# Mutating a nanobody against a FeoA domain protein

The target was a FeoA domain protein from Eubacteriales.

Target sequence: MRSLAQLERDEKCRVERLLLAGDMKRRLMDLGFTKGTTVTCVLCGSGIKAYLVRGAVIALRNEDADKVPVSEIKN

Starting nanobody, numbered sequentially along the chain: EVQLVESGGGLVQPGGSLRLSCVGSGRMSDVVLMGWYRQAPGQEPEFLARILIDGYTDYADSVKGRFTISRDLAKSTVYLQMDYLKPEDTAVYYCNAQRAGGIPEAWGQGTQVTVSS

In silico complex, binder last:
Amino acid sequence: MRSLAQLERDEKCRVERLLLAGDMKRRLMDLGFTKGTTVTCVLCGSGIKAYLVRGAVIALRNEDADKVPVSEIKN
Amino acid sequence: EVQLVESGGGLVQPGGSLRLSCVGSGRMSDVVLMGWYRQAPGQEPEFLARILIDGYTDYADSVKGRFTISRDLAKSTVYLQMDYLKPEDTAVYYCNAQRAGGIPEAWGQGTQVTVSS
């Protein structure tokens, strides 16, 4: 299954779940990284990406984004 | 803690240019994303430009080709070069910063830009 860390610039996906734990999981859920939410990668760095989620742009390091499985949005 | 201070605003004629600076202090080494926004009276804040720690940039369509974000890591400073200014660019300009995981640091107090003859 693909993760947020594998998105290309401008690619949209839907969050499936969070495999993170603790405070980071709670923070990401509060920011809108919950099952079914659409996320767009707006900037792709080599070790970090920025994501548009529910109107806010959130930067995640790839090691954290790898723990967020995603699914394709059917066009 | 991160503190941000904007400067470089002022009065400029249509067609003119300004360069804004945003100087950060405190725990700047944790900052991975910085951006510029503006707000005119009675309006919602408008995103203008953002830059990742590794230099990648993104711009709002309304300012592409006229505004350029850049930064100097050694000075903990991000810049907004604004060219071909129009009266519609009149606003208070703010910078912000974010740590990874969506942890907002601070917004600056803003710098006024007025484009008028």

All structures and changes in binding described here came from computation, not from measurement.

1. R99→F/I103→P, both in the nanobody's CDR3, was predicted to improve binding over the starting design. Binder I103 had rested against target R27, whereas the proline lay against L31 in the same helical region. Binder R99 had made no steady contact, and F99 only grazed target A59. A rigid, nonpolar proline beside a leucine may have suited the loop, but neither mutation was tested alone. This variant became the current lead.

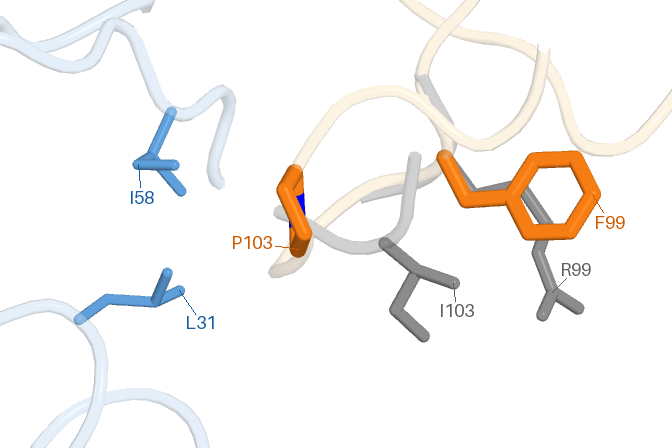
I103→P and R99→F near target L31 and I58, with the old binder laid onto the new pose, old side chains in gray, new ones in orange and target residues in blue. Throughout, dashed lines are the polar contacts of just the one model drawn; the text counts only contacts that most of the models share.

2. V32→F/Q98→I was computed to be strongly unfavorable. In the current lead, V32 in CDR1 sat against target I48, while Q98 in CDR3 hydrogen-bonded to the backbone of target strand residues V57 and A59. An isoleucine side chain cannot make those bonds, and phenylalanine needs more room than valine. Either could have mattered, but the variant had no reliable modelled pose to inspect, and it was dropped.

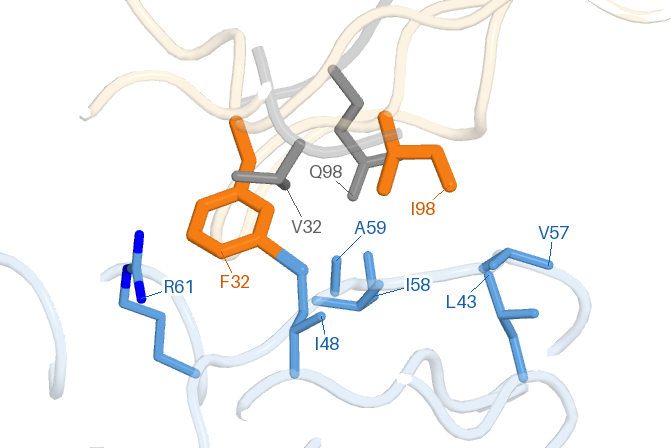
V32→F and Q98→I with target L43, I48, V57, I58, A59 and R61.

3. L33→I/R50→L underperformed the current lead in silico by a wide margin. Binder L33 in CDR1 had contacted target A59, and R50 in CDR2 had lain across target L43 and V57. Arginine's long aliphatic stem can cover hydrophobic residues, and leucine may have lacked the reach. The variant could not be placed with confidence, so this remained an inference, and neither mutation was kept.

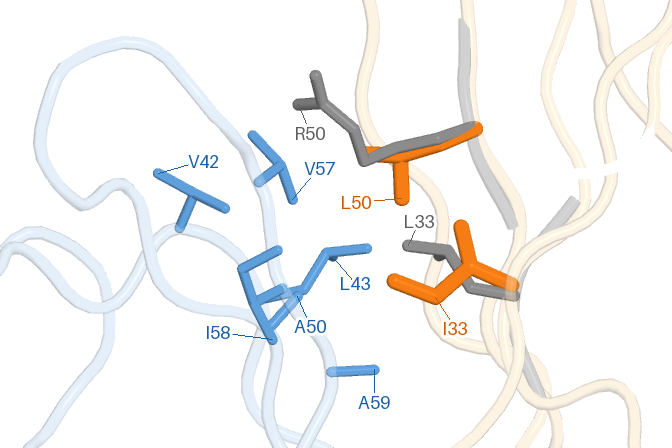
R50→L and L33→I laid onto the earlier design's pose, near target L43, A50, V57 and A59.

4. D54→N/D58→L, both in CDR2, was expected to hurt binding badly. Binder N54 did what the aspartate had done, touching target G45 and hydrogen-bonding to the backbone of S46. Binder L58 preserved the contact with target L43 but lost the salt bridge that D58 had formed with target R9. That missing charge pair was the most visible explanation, although an effect of N54 could not be excluded. The current lead stayed.

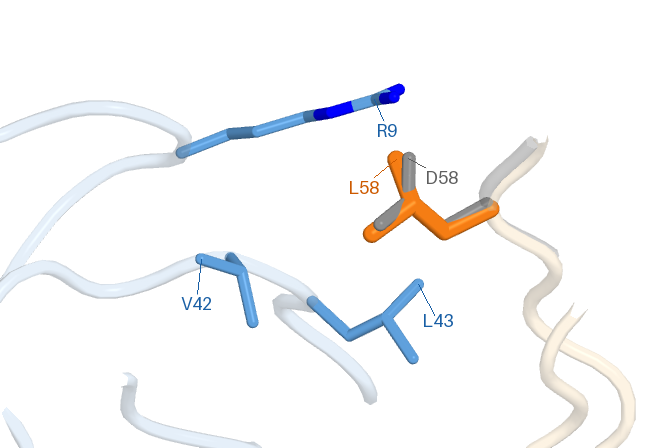
D58→L beside target R9, V42 and L43.

5. V32→D/D58→W was predicted to impair binding severely and was discarded. No trustworthy pose emerged. Judging from the old contacts, the mutations put a charge where binder V32 had met the hydrophobic target I48, and a bulky neutral ring where binder D58 had paired with target R9.

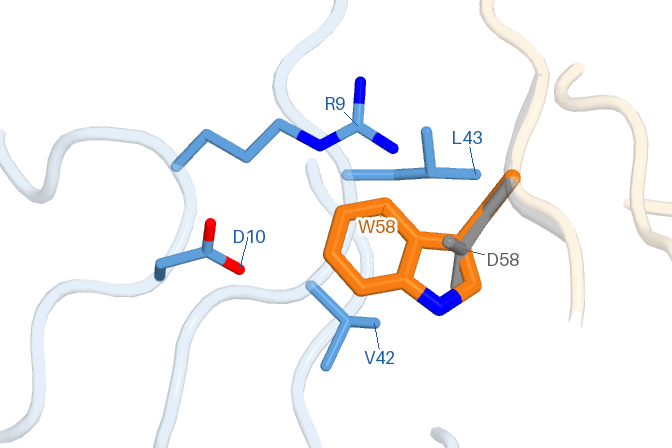
D58→W laid onto the earlier design's pose, with target R9, D10, V42 and L43.

6. For T57→L/Q98→E, the computed effect was highly unfavorable. Binder T57 in CDR2 had hydrogen-bonded to target R9 through its own backbone, which leucine could in principle still do. Glutamate has nearly the shape of binder Q98 but lacks the amide NH2 that can donate to a backbone carbonyl, so it may have been a poor partner for target V57 and A59. The new arrangement was too uncertain to confirm this, and the variant was set aside.

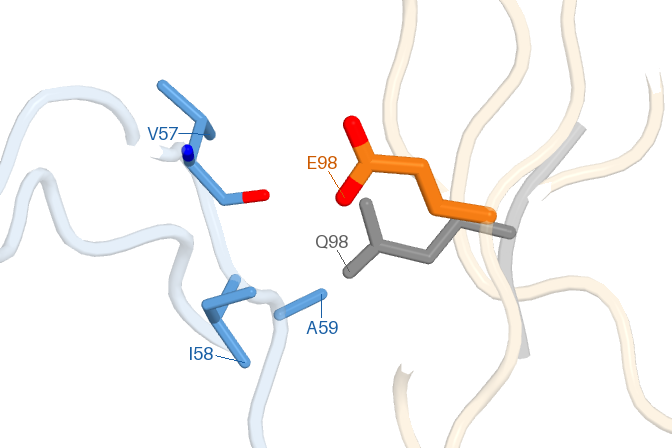
Q98→E superimposed on the earlier design's pose, next to target V57, I58 and A59.

7. D54→H/G101→A greatly underperformed in silico, leaving the current lead in place. Binder D54 had sat at the target's G45–S46 loop, and G101 in CDR3 had shared a backbone-to-backbone hydrogen bond with target A59. Alanine retains the backbone groups for that bond, while histidine changes both shape and charge at the loop. Without a dependable pose, the cause was unresolved.

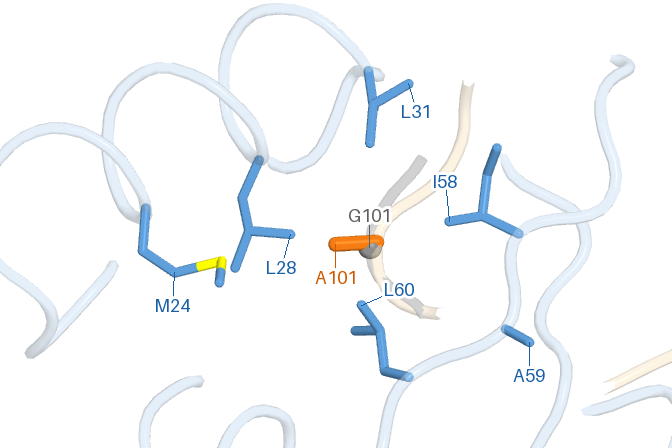
G101→A among target M24, L28, L31, I58, A59 and L60.

8. V32→I/R50→L was expected to hurt binding substantially and was not kept. The first mutation added just one carbon beside target I48, while the second again removed the arginine that had spanned target L43 and V57. As in variant 3, no convincing complex was modelled. The shared R50→L was therefore the natural suspect, though it had a companion mutation each time.

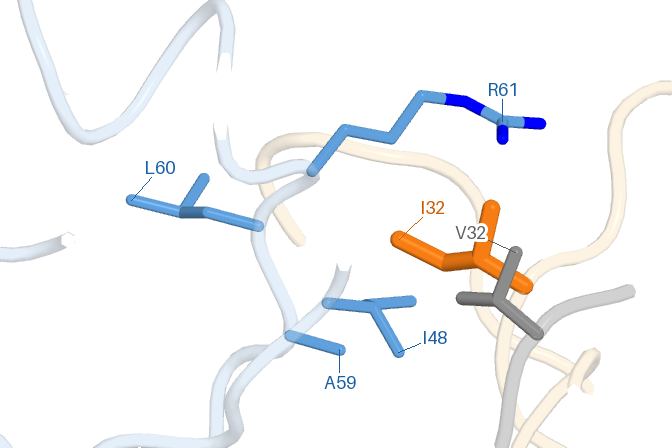
V32→I near target I48, A59, L60 and R61.

9. With D58→T/Q98→H, predicted binding was heavily impaired. Threonine could not supply the charge that binder D58 had offered target R9, and histidine, though polar, holds its donors and acceptors differently from the glutamine that had bonded to target V57 and A59. The variant's own contacts could not be established, and the current lead stood.

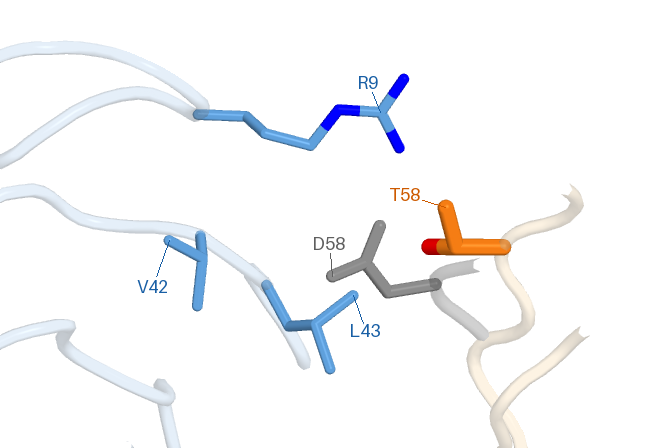
D58→T with target R9, V42 and L43.

10. R50→Y/G102→T was computed to be very unfavorable and was rejected. A rigid tyrosine ring may not have followed binder R50's path over target L43 and V57. Binder G102 had only brushed target L31 and I58, but a β-branched threonine could have restricted the shape of CDR3. With the pose in doubt, neither idea could be checked.

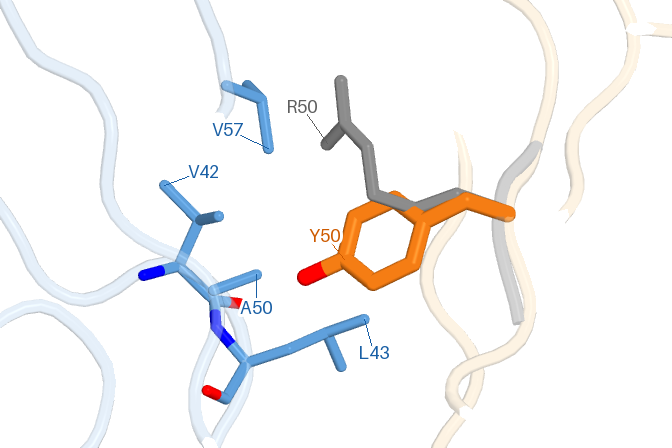
R50→Y laid onto the earlier design's pose, facing target V42, L43, A50 and V57.

11. D54→S/Q98→L underperformed sharply in silico and was also dropped. Serine shortened the binder side chain at the target's G45–S46 loop, and leucine removed the amide that had bonded to the backbone of target V57 and A59. There was no credible pose, but the result matched those of the earlier variants lacking Q98.

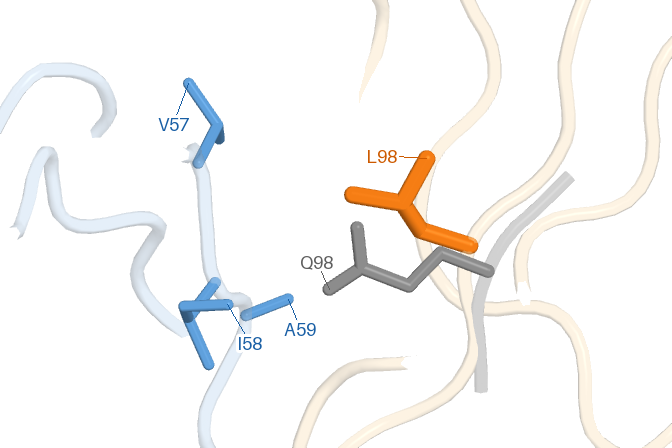
Q98→L beside target V57, I58 and A59.

12. Q98→F/G101→D was predicted to impair binding greatly, so the current lead was retained. Both original binder residues had hydrogen-bonded to the target's V57–A59 strand. Phenylalanine has no polar group to replace the amide, and aspartate would probably have brought a charge near target M24, L28 and L60. These were inferences from the old pose, since the new one was unreliable.

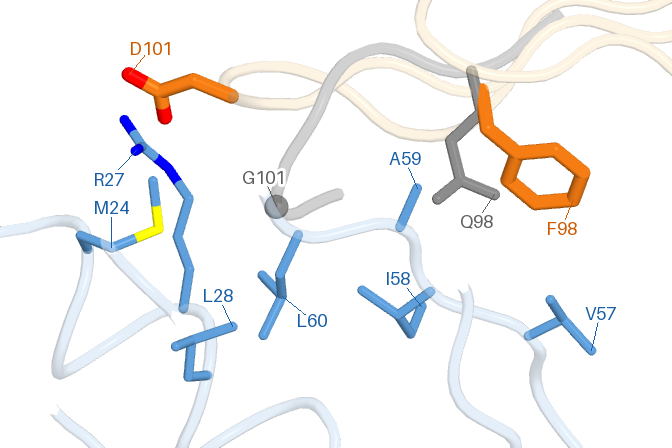
G101→D and Q98→F laid onto the earlier design's pose, with target M24, R27, L28 and V57 through L60.

13. T57→I/Q98→W was expected to hurt binding a great deal. Binder I57 lost the backbone hydrogen bond to target R9 and only skimmed R9 and L43. Binder W98 leaned on target V57 and still bonded to its backbone, but the bond to A59 was gone, as was binder R50's contact with V57. The large indole seemed to have gained its contact at a neighbor's expense. Neither mutation was carried forward.

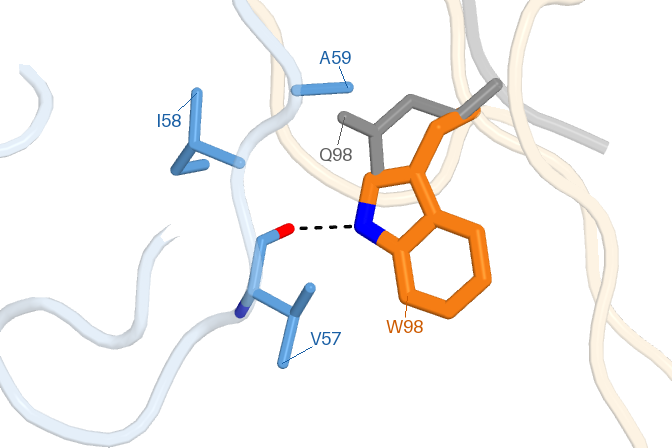
Q98→W alongside target V57, I58 and A59.

14. Y56→A/F99→Y outperformed the current lead in silico. Binder Y56 in CDR2 had rested on target G45, whereas the small alanine made only light contact with L43 and C44. Binder Y99 grazed target A59 just as F99 had. These contacts did not explain the gain, though they suggested that the ring at position 56 was dispensable. This variant, still carrying P103, became the current lead.

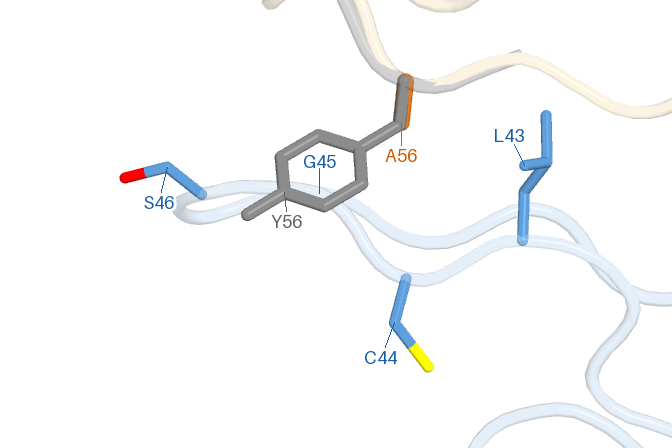
Y56→A near target L43, C44, G45 and S46.

15. Q98→L/A100→Y was computed to be unfavorable. Binder A100 had made only glancing contact with target A59 and R61, while Y100 lay against M24, I48, A59, L60 and R61 and hydrogen-bonded to D64 and the R61 backbone. However, binder L98 traded the glutamine's hydrogen bonds for nonpolar contact with target V57 and I58. Binder G101 also lost its bond to target A59, and binder L33 and R50 lost their contacts with A59 and V57, respectively. The tyrosine's gains apparently did not repay these losses along the strand, and the variant was not adopted.

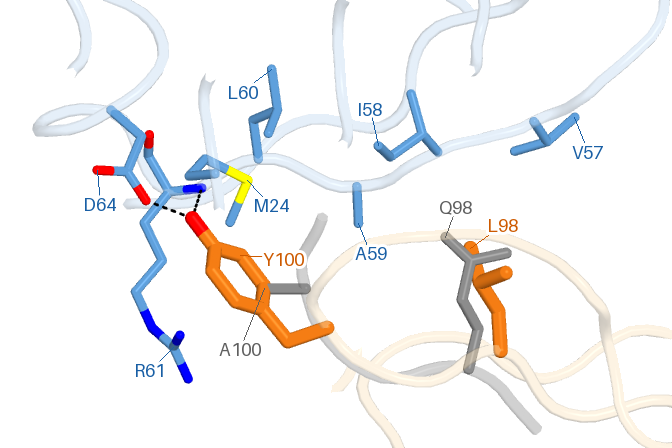
A100→Y and Q98→L with target M24, V57 through R61, and D64.

16. L52→V/D58→S was predicted to impair binding. Binder L52 in CDR2 had bridged target L43 and I48, but the shorter valine reached only L43. Binder S58 stayed against target L43 and gave up the salt bridge to R9. A new hydrogen bond from binder D54 to target S46 seemed insufficient to compensate, and the current lead was kept.

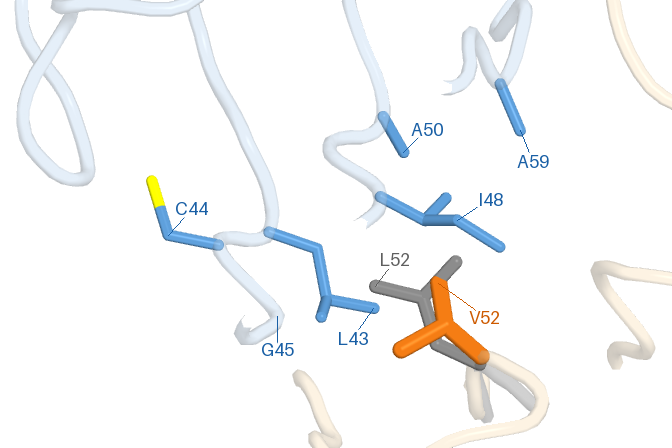
L52→V among target L43, C44, G45, I48, A50 and A59.

17. G101→L/G102→S performed about the same as the current lead in silico. Binder L101 kept the backbone bond to target A59, added one from its backbone to target R27, and nestled against M24, L28 and L60, so glycine was not essential there. Binder S102 lightly touched target R27, L31 and I58. Meanwhile, binder L33 lost its contact with target A59 and binder Q98 lost its bond to that residue, which may have cancelled the gains. The mutations were not carried forward.

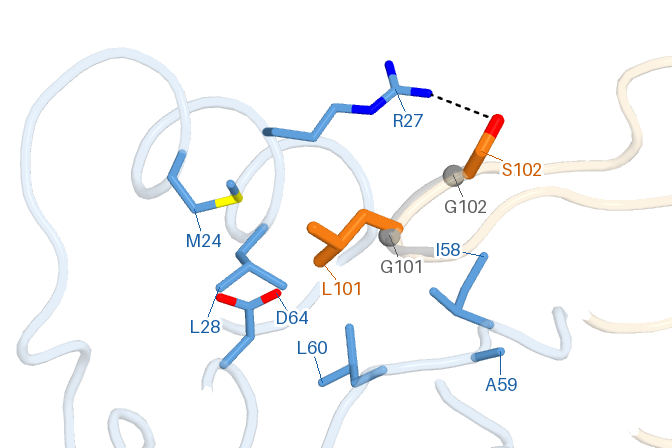
G101→L and G102→S with target M24, R27, L28, I58, A59, L60 and D64.

The best design overall was variant 14, which differed from the start by Y56→A/R99→Y/I103→P. It was predicted to bind better than the starting nanobody, and its interface was modelled with confidence.

Final sequence: EVQLVESGGGLVQPGGSLRLSCVGSGRMSDVVLMGWYRQAPGQEPEFLARILIDGATDYADSVKGRFTISRDLAKSTVYLQMDYLKPEDTAVYYCNAQYAGGPPEAWGQGTQVTVSS

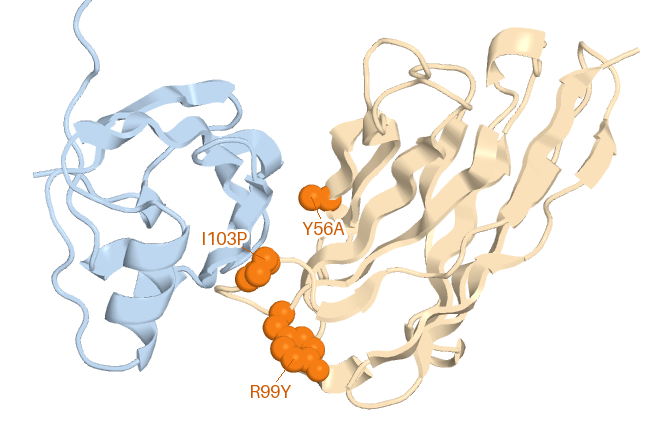
The whole final complex, with the target in pale blue, the binder in pale orange and the side chains that differ from the start as orange spheres.

The predictions favored a binder that hydrogen-bonded to the backbone of the target's V57–A59 strand, using a glutamine side chain at 98 and the main chain at 101. They also favored aspartate at binder position 58 opposite target R9, supported by the backbone of binder T57. Every variant that replaced Q98 or D58 underperformed, although each carried a second mutation.

Around those polar contacts, the favored design covered the target's hydrophobic strand residues: binder V32 on I48, L33 on A59, L52 on L43 and I48, and the long R50 on L43 and V57. Binder D54 met the target's G45–S46 loop. The predicted gains came from paired changes outside this core, which left a small residue at 56, an aromatic at 99 and a proline at 103 against target L31.

The predictions argued against replacing the amide at 98, neutralizing 58 or shortening the reach of 50 and 52. They also gave no net reward for extra bulk at 100 or 101 when it came with lost contacts to target A59.